# Side-chain changes in a minibinder for a glucose-specific EIIA component

The target is the PTS system glucose-specific EIIA component from Buchnera aphidicola.

Target sequence: MNIKKQCILSPITGIVQNIYNIKNTVISQKKIIIHSNKKIIVSPCNGKIKNYSSKKIEFLIQSEYGAKILIKNKLFKKKHQKYTVVSMNKEFVSTCTGKILFVIHNANSNNEPIHILTTIKITCKKEISDPKKKLYKTQAGLTILAYI

Starting binder sequence: MKKVLKKAELQEPRKEGDEYVVDIIFYLEINGKEKKFRLTLRSSGKDIISKARELHEMAEAMKNAGADLSDVLDAVEEYVEAMEIDAKLEEIK

Modelled complex:
Amino acid sequence: MNIKKQCILSPITGIVQNIYNIKNTVISQKKIIIHSNKKIIVSPCNGKIKNYSSKKIEFLIQSEYGAKILIKNKLFKKKHQKYTVVSMNKEFVSTCTGKILFVIHNANSNNEPIHILTTIKITCKKEISDPKKKLYKTQAGLTILAYI
Amino acid sequence: MKKVLKKAELQEPRKEGDEYVVDIIFYLEINGKEKKFRLTLRSSGKDIISKARELHEMAEAMKNAGADLSDVLDAVEEYVEAMEIDAKLEEIK
């Protein structure tokens, strides 16, 4: 039986800008920053939603394997652009990989994209393993960011 | 020119040969006339059923938030491409 048990998938389709790894005797932490102009944000794993905020476009998932996955999204838009966050879930419910959690609806018909900087922070007492493929581009709900 | 999404309806899953098939019917108003479009999702895996449910819930939530059809279809296309789903959209009567 392999030690690796859970895949942590990308919550958003985009381009990886940065990856940071931190490990000490107590915890392992991996931080991934993705730039995107897409609108769908999905759950990266199976688990329970703890902190779900449509205002911040932010959520924390307590994974089935003891990891915490914090997803934060920062929007960069021009002053005239308007948007609505469509929240597809709520705090304290179970989620699964690929479940749609947020959709960012641009209210202007000219459809200039809103840019998103997504920060994924994985915190776990176990080792966090890298995927075999070098991370460059991601597909929401498909690209593996880490194994726990 | 906006196309108004009135309703998205999730159909019962079915099996065609070795594939699972799920339809979502979009009820629209275009220039004062009602029209219907069918989104057909196909996969050899049963997980297409839950993915169709996700798409249906997203479409309804976006409609309720005031999104027009083009915004809904853009989001559907984004999800279908991201999840590598075999999908076809066609007008029906």
């Amino acid at each position: 039986m392999n030690i690796k048990k859970q895949c942590i998938l990308s919550p958003i389709t985009g381009i990886v800008q940065n990856i940071y790894n931190i490990k000490n005797t107590v915890i392992s932490q991996k931080k991934i920053i993705i730039h995107s102009n897409k609108k769908i944000i999905v759950s990266p794993c199976n688990g329970k939603i703890k902190n779900y905020s449509s205002k911040k476009i932010e959520f924390l998932i307590q994974s089935e394997y003891g990891a915490k996955i914090l997803i934060k999204n920062k929007l960069f838009k021009k002053k005239h652009q308007k948007y609505t966050v469509v929240s597809m879930n709520k705090e304290f419910v179970s989620t699964c990989t690929g479940k749609i959690l947020f959709v960012i609806h641009n209210a202007n018909s000219n459809n200039e994209p809103i840019h998103i900087l997504t920060t994924i922070k994985i915190t776990c007492k176990k080792e966090i393993s890298d995927p075999k493929k070098k991370l460059y581009k991601t597909q929401a709900g498909l690209t593996i960011l880490a194994y726990i | 020119m906006k196309k108004v999404l009135k309703k998205a309806e999730l159909q019962e899953p079915r099996k065609e040969g070795d594939e699972y098939v799920v339809d979502i019917i979009f009820y629209l108003e275009i220039n004062g006339k009602e029209k219907k479009f069918r989104l057909t999702l196909r996969s050899s895996g049963k997980d297409i059923i839950s993915k169709a449910r996700e798409l249906h819930e997203m479409a309804e939530a976006m409609k309720n938030a005031g999104a027009d059809l083009s915004d809904v279809l853009d989001a559907v296309e984004e999800y279908v491409e991201a999840m590598e789903i075999d999908a076809k959209l066609e007008e029906i009567k």

All structures and binding outcomes here are computed predictions, and none comes from an assay.

## Trial 1: Glu54Leu, Asp74Glu, Ala75Lys

Binder Glu54, in the first helix, forms a salt bridge with target Lys99 and a hydrogen bond to the Ile100 backbone. Asp74 and Ala75, in the second helix, graze target Lys39, and Ala75 also brushes Ile40.

Frankly, this mutant looks like a large step backward in predicted binding. It has no reliable placement on the target. Leucine cannot make polar side-chain bonds, and Lys75 may repel target Lys39, but neither effect is isolated.

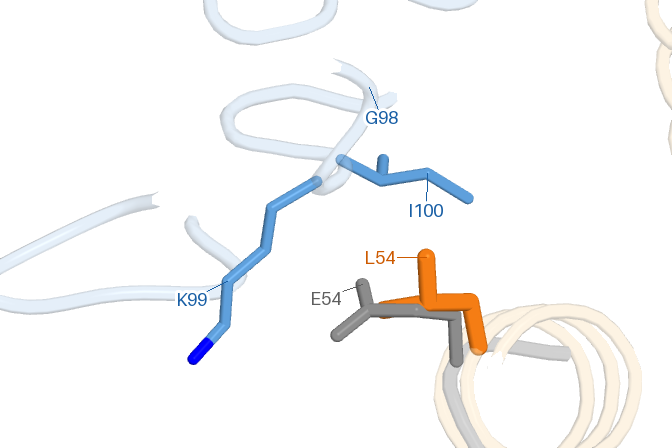
Glu54Leu beside target Gly98, Lys99 and Ile100, with the old side chain gray, the new one orange and target residues blue. Dashes in these pictures mark polar contacts in a single prediction; only those that persist from model to model count as bonds in the text.

## Trial 2: Glu54Ile, Ala75Leu, Tyr79Ile

Glu54 and Ala75 change again, together with Tyr79, which rests against target Ile100 from the binder's second helix.

The predicted verdict is strongly destabilizing for binding, and the docking is uncertain. Position 54 again loses its polar group, while position 79 loses its ring. Aliphatic side chains may be poor substitutes for both.

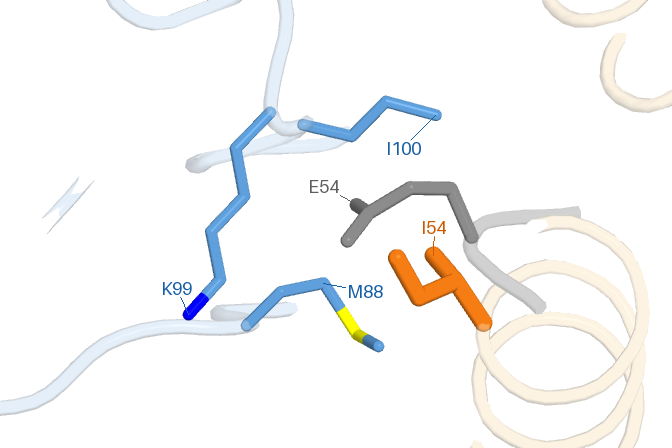
Glu54Ile with target Met88, Lys99 and Ile100.

## Trial 3: Met58Phe, Met83Gly, Ile85Phe

Binder Met58 reaches from the first helix into a hydrophobic patch of target Ile40, Ile100 and Val103. Met83 lies against target Gly98 and Gly141, while the loop residue Ile85 has no lasting contact.

Next to the working design, still the starting sequence, this variant is predicted to bind far worse. No dependable complex emerges. A rigid ring may not fit where flexible methionine does, and glycine could loosen the second helix.

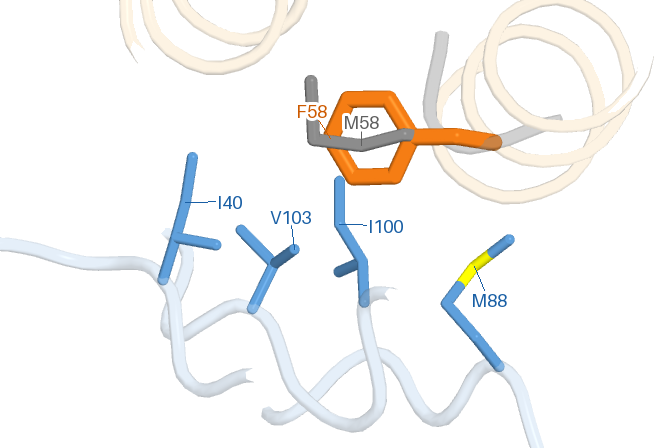
Met58Phe among target Ile40, Met88, Ile100 and Val103.

## Trial 4: Met58Tyr, Glu84Asn

Met58, on the hydrophobic patch, now changes with Glu84, a binder loop residue leaning on target Leu142.

For this variant, the modelled interface binds far worse, and its geometry is unresolved. A second aromatic at 58 strengthens the suspicion that the patch needs a particular shape, although the shorter Asn84 may share the blame.

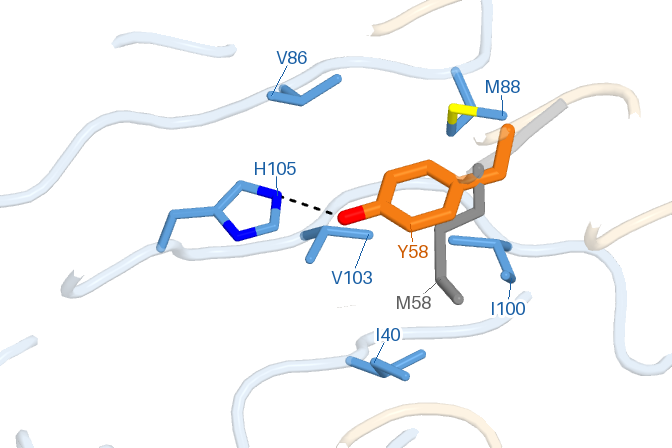
Met58Tyr with target Ile40, Val86, Met88, Ile100, Val103 and His105.

## Trial 5: Glu54Gln, Ala67Ile

These mutations replace Glu54, the salt-bridge partner of target Lys99, and Ala67, which touches target His105 from the loop between the binder's helices.

The double mutant looks like an improvement in predicted binding and becomes the working design. Gln54 gives up the salt bridge but keeps the hydrogen bond to the Ile100 backbone and packs against both Lys99 and Ile100. Ile67 maintains the His105 contact.

Elsewhere, binder Met58 gains target Met88, Tyr79 gains Ile40, and Glu78 forms a salt bridge with Lys39, while Met83 leaves Gly98. The charge at 54 appears dispensable, though either mutation could drive the gain.

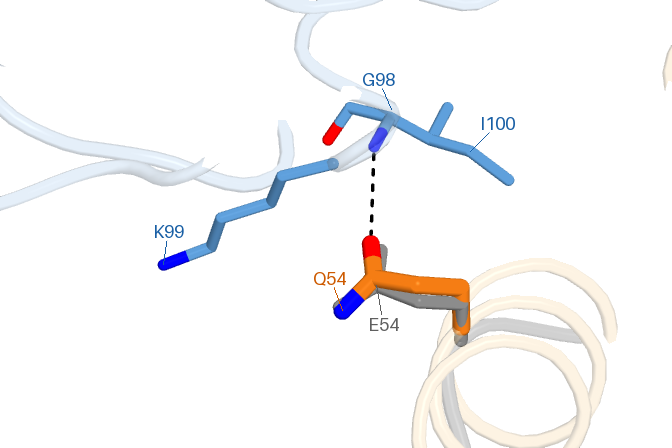
Glu54Gln beside target Gly98, Lys99 and Ile100.

## Trial 6: Met58Ser, Glu78Ile, Ala82Gly

Besides Met58, two residues of the second helix change. Glu78 lies along target Lys38, Lys39 and Ile40, hydrogen-bonding to the backbone of the latter two and pairing with the Lys39 charge. Ala82 bonds through its own backbone to target Gln139.

The computed verdict is a severe loss of binding, without a trustworthy arrangement of the chains. Serine probably leaves the hydrophobic patch uncovered, and isoleucine cannot replace a carboxylate's bonds.

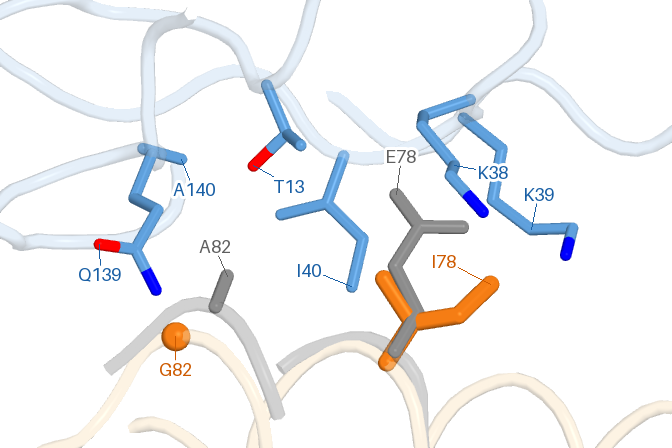
Glu78Ile and Ala82Gly, overlaid on the earlier design's pose, with target Thr13, Lys38, Lys39, Ile40, Gln139 and Ala140.

## Trial 7: Asn31Asp, Gln54Ser, Lys93Asn

Binder Gln54 contacts target Lys99 and Ile100. Asn31 and Lys93 are loop residues without persistent target contacts.

Compared with the working design, this variant is predicted to bind far better, and all three mutations carry forward. Ser54 preserves the packing and the hydrogen bond to the Ile100 backbone. Binder Tyr79 now also reaches target Val42 and bonds to the Gly98 backbone.

A smaller polar residue at 54 may let the tyrosine settle in. Asp31 and Asn93 stay off the interface, but they make the binder more negative, which could suit this lysine-rich target.

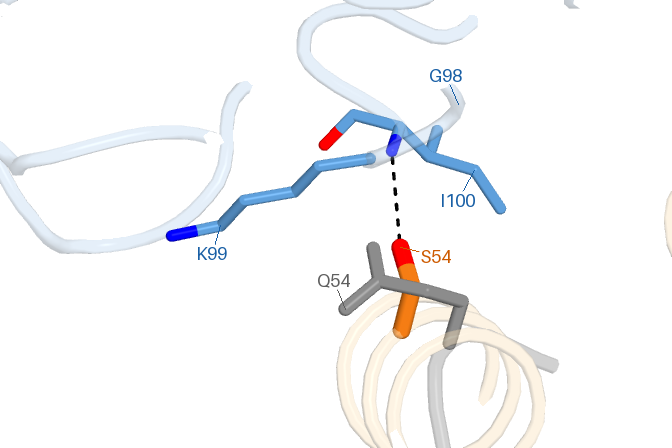
Gln54Ser with target Gly98, Lys99 and Ile100.

## Trial 8: Asp71Gly, Ala75Met, Glu84Ser

Binder Asp71 sits against target His105, and Ala75 skims Lys39 and Ile40. Glu84 hydrogen-bonds to target Gln139 and rests on Leu142.

Here the modelled interface binds worse, so the working design stays. Met75 makes fuller contact with target Lys39, Ile40 and Val103, but binder Met58 loses Ile40. Gly71 and Ser84 scarcely reach their former partners. The added packing at 75 may simply displace existing packing, while the two shortened residues give up useful contacts.

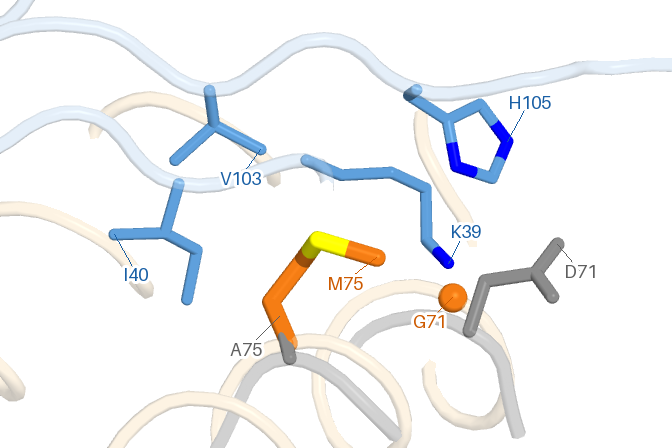
Ala75Met and Asp71Gly with target Lys39, Ile40, Val103 and His105.

## Trial 9: Leu55Tyr, Ile67Thr, Glu78Asp

Binder Leu55, in the first helix, lightly touches target Ile100. Ile67 contacts His105, and Glu78 holds the target segment from Lys38 to Ile40.

This mutant looks like a major setback in predicted binding, with no credible docking. Aspartate keeps the charge but is one methylene shorter, perhaps too short for the backbone hydrogen bonds. Bulkier Tyr55 and more polar Thr67 are also possible causes.

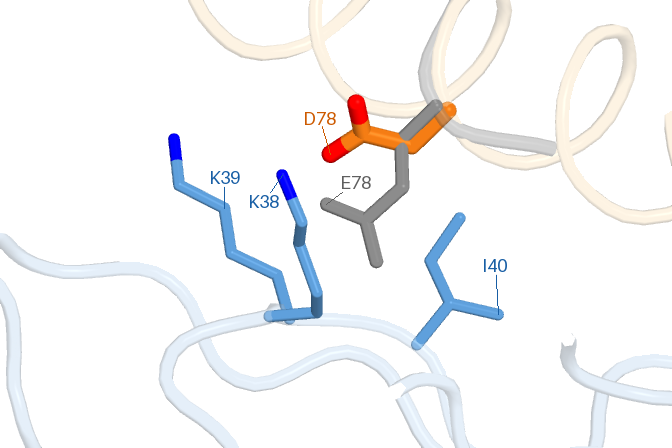
Glu78Asp beside target Lys38, Lys39 and Ile40.

## Trial 10: Phe37Lys, Ser70Asp, Asp74Asn

Neither Phe37, in a binder strand, nor Ser70, in the second helix, engages the target consistently. Asp74 only grazes target Lys39.

The predicted verdict is stabilizing for binding, and this variant becomes the working design. Asn74 donates or accepts a hydrogen bond with Lys39, while Lys37 and Asp70 remain out of steady contact. The new bond is a plausible source of the gain, although it is not tested alone. An acid facing a lysine need not be better than a well-placed amide.

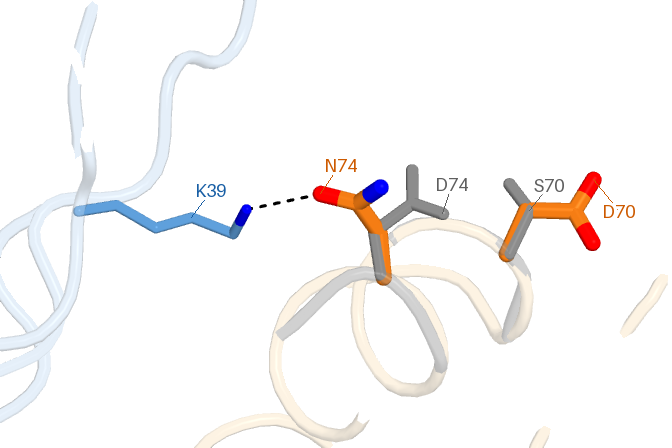
Asp74Asn and Ser70Asp with target Lys39.

## Trial 11: Ala75Phe, Tyr79Ser

Ala75 sits at the edge of contact with target Lys39 and Ile40. Tyr79 covers target Ile40, Val42 and Ile100 and bonds to the Gly98 backbone.

Against the working design, this variant is predicted to bind far worse. Phe75 packs against target Ile40, Ile100 and Val103, but Ser79 retains only faint contact. Binder Met58 trades Ile40 for Val86, Ser54 loses its Ile100 packing, and Asn74 loses its Lys39 bond, though Glu84 gains packing on Gln139. A ring one helical turn away apparently cannot stand in for the tyrosine.

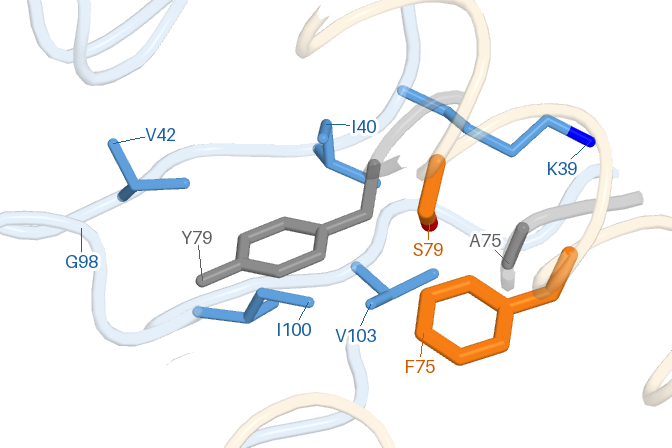
Tyr79Ser and Ala75Phe with target Lys39, Ile40, Val42, Gly98, Ile100 and Val103.

## Trial 12: Leu55Phe, Ala65Lys

Both residues belong to the binder's first helix, where Leu55 brushes target Ile100 and Ala65 brushes Val86.

For this pair, the computed interface binds far worse. Phe55 finds no steady partner, and Lys65 reaches target Thr84. Binder Met58 loses both Ile40 and Met88, suggesting that bulk at these marginal positions shifts the helix on the hydrophobic patch.

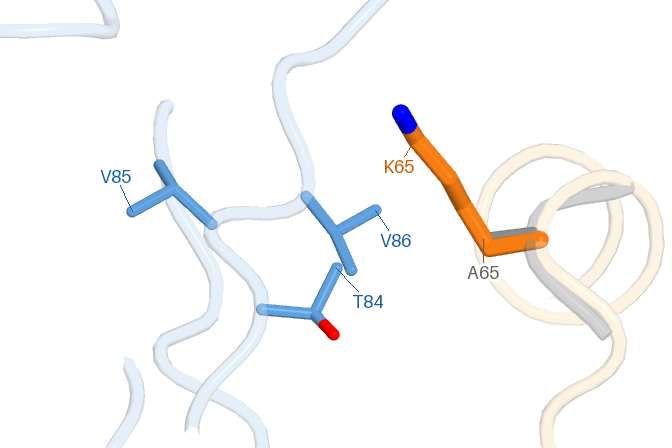
Ala65Lys with target Thr84, Val85 and Val86.

## Trial 13: Ala75Lys, Ala82Asn, Glu84Leu

Ala75 lies near target Lys39 and Ile40. The Ala82 backbone and Glu84 both hydrogen-bond to target Gln139, and Glu84 also contacts Leu142.

In the prediction, this mutant looks like a large step backward. Lys75 packs against target Lys39, Ile40 and Val103, and Leu84 keeps Leu142, but the bonds to Gln139 disappear. Binder Met58 again loses Ile40, Ser54 its Ile100 packing, and Asn74 its Lys39 bond. The same losses accompany Phe75, pointing to crowding at 75 as one likely cause.

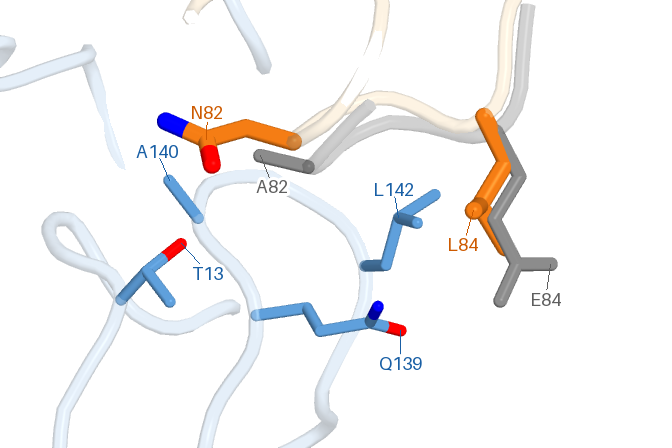
Ala82Asn and Glu84Leu with target Thr13, Gln139, Ala140 and Leu142.

## Trial 14: Asn74Asp, Glu78Ile, Tyr79Lys

Binder Asn74 and Glu78 both bond to target Lys39, while Tyr79 spans the hydrophobic surface and reaches the Gly98 backbone.

The modelled verdict is heavily destabilizing for binding, and the binder's position is undetermined. Asp74 is tolerated in earlier designs, so suspicion falls mainly on losing the Glu78 bonds and placing a charge where the ring packs.

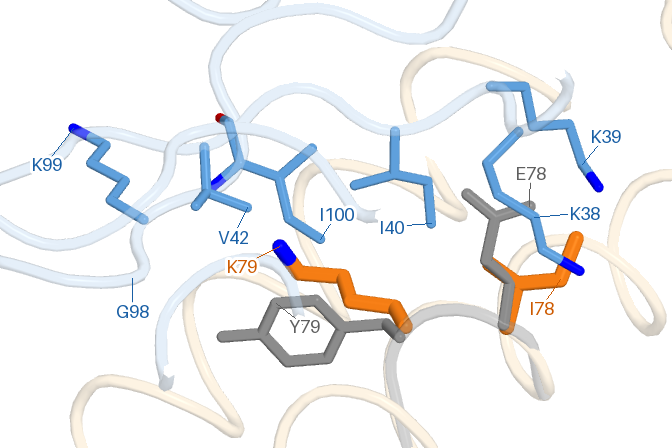
Glu78Ile and Tyr79Lys, superimposed on the earlier design's pose, with target Lys38, Lys39, Ile40, Val42, Gly98, Lys99 and Ile100.

## Trial 15: Ser50Asn, Ala65Met, Glu78Leu

In the binder's first helix, Ser50 skims target Cys96 and Ala65 skims Val86. Glu78 supplies its salt bridge and hydrogen bonds around target Lys39.

Beside the working design, this variant is expected to bind far worse. Asn50 packs against target Cys96, and Met65 against Thr84 and Val86, but Leu78 hardly meets Lys39 and Ile40. Binder Met58 loses Ile40, Met62 loses Val103, and Ala82 loses its Gln139 bond. New contacts at the rim seem poor compensation for central ones.

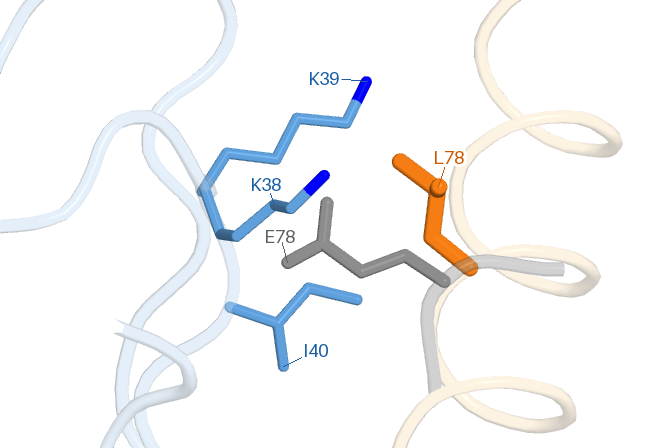
Glu78Leu with target Lys38, Lys39 and Ile40.

## Trial 16: Ser50Arg, Ser54Glu, Met58Phe

Along the binder's first helix, Ser50 brushes target Cys96, Ser54 bonds to the Ile100 backbone, and Met58 fills the hydrophobic patch.

For this variant, the predicted interface binds far worse, and no convincing complex forms. Glu54 undoes a change shared with earlier gains, and Phe58 again accompanies uncertain docking. Arg50 may also sit badly near target Lys99.

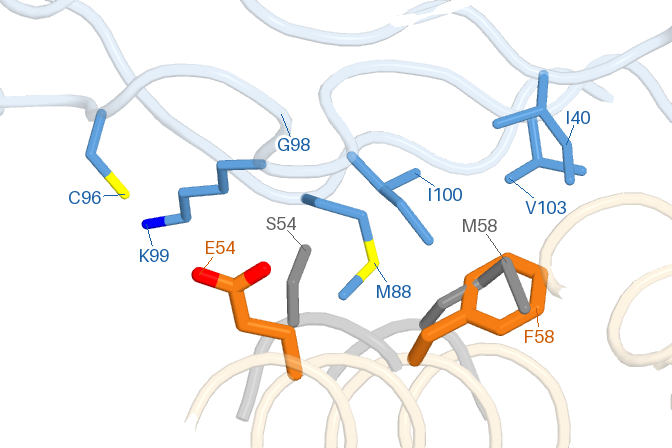
Met58Phe and Ser54Glu with target Ile40, Met88, Cys96, Gly98, Lys99, Ile100 and Val103.

## The best design

The trial 10 variant is the best overall, with a confidently modelled interface and far better predicted binding than the start. It carries Asn31Asp, Phe37Lys, Glu54Ser, Ala67Ile, Ser70Asp, Asp74Asn and Lys93Asn.

Final binder sequence: MKKVLKKAELQEPRKEGDEYVVDIIFYLEIDGKEKKKRLTLRSSGKDIISKARSLHEMAEAMKNAGIDLDDVLNAVEEYVEAMEIDAKLEEIN

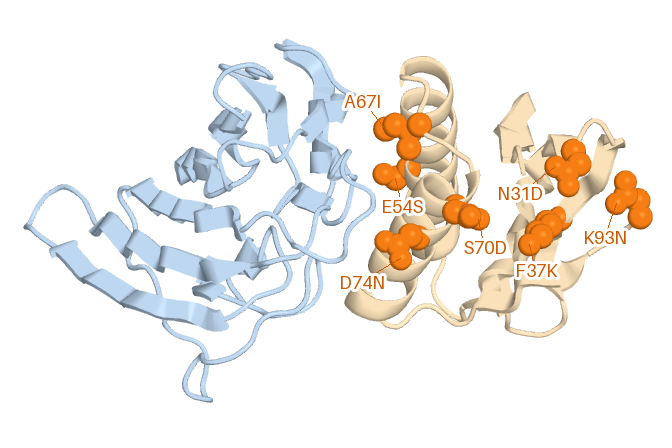
The whole final complex, with the target pale blue, the binder pale orange and side chains that differ from the start as orange spheres.

## What this target wants from a binder

The predictions favor flexible hydrophobic side chains over target Ile40, Val86, Met88, Ile100 and Val103, supplied by binder Met58 with Ala61 and Met62. Beside them, they favor tyrosine at 79, combining ring packing with a hydrogen bond to the target Gly98 backbone.

Around this core, they favor polar groups with the right reach: a small neutral residue at 54 for the target Ile100 backbone, glutamate at 78 for Lys39 and the adjoining backbone, and asparagine at 74 for Lys39. At the edges, binder Ile67 and Asp71 cover target His105, while Ala82, Met83 and Glu84 hold the Gln139 to Leu142 loop.

They disfavor replacing Met58, Glu78 or Tyr79, putting aliphatic residues at 54, and adding bulk at 55, 65 or 75, where larger side chains repeatedly coincide with Met58 losing target Ile40. Because every trial combines mutations, these preferences are inferred from recurring patterns.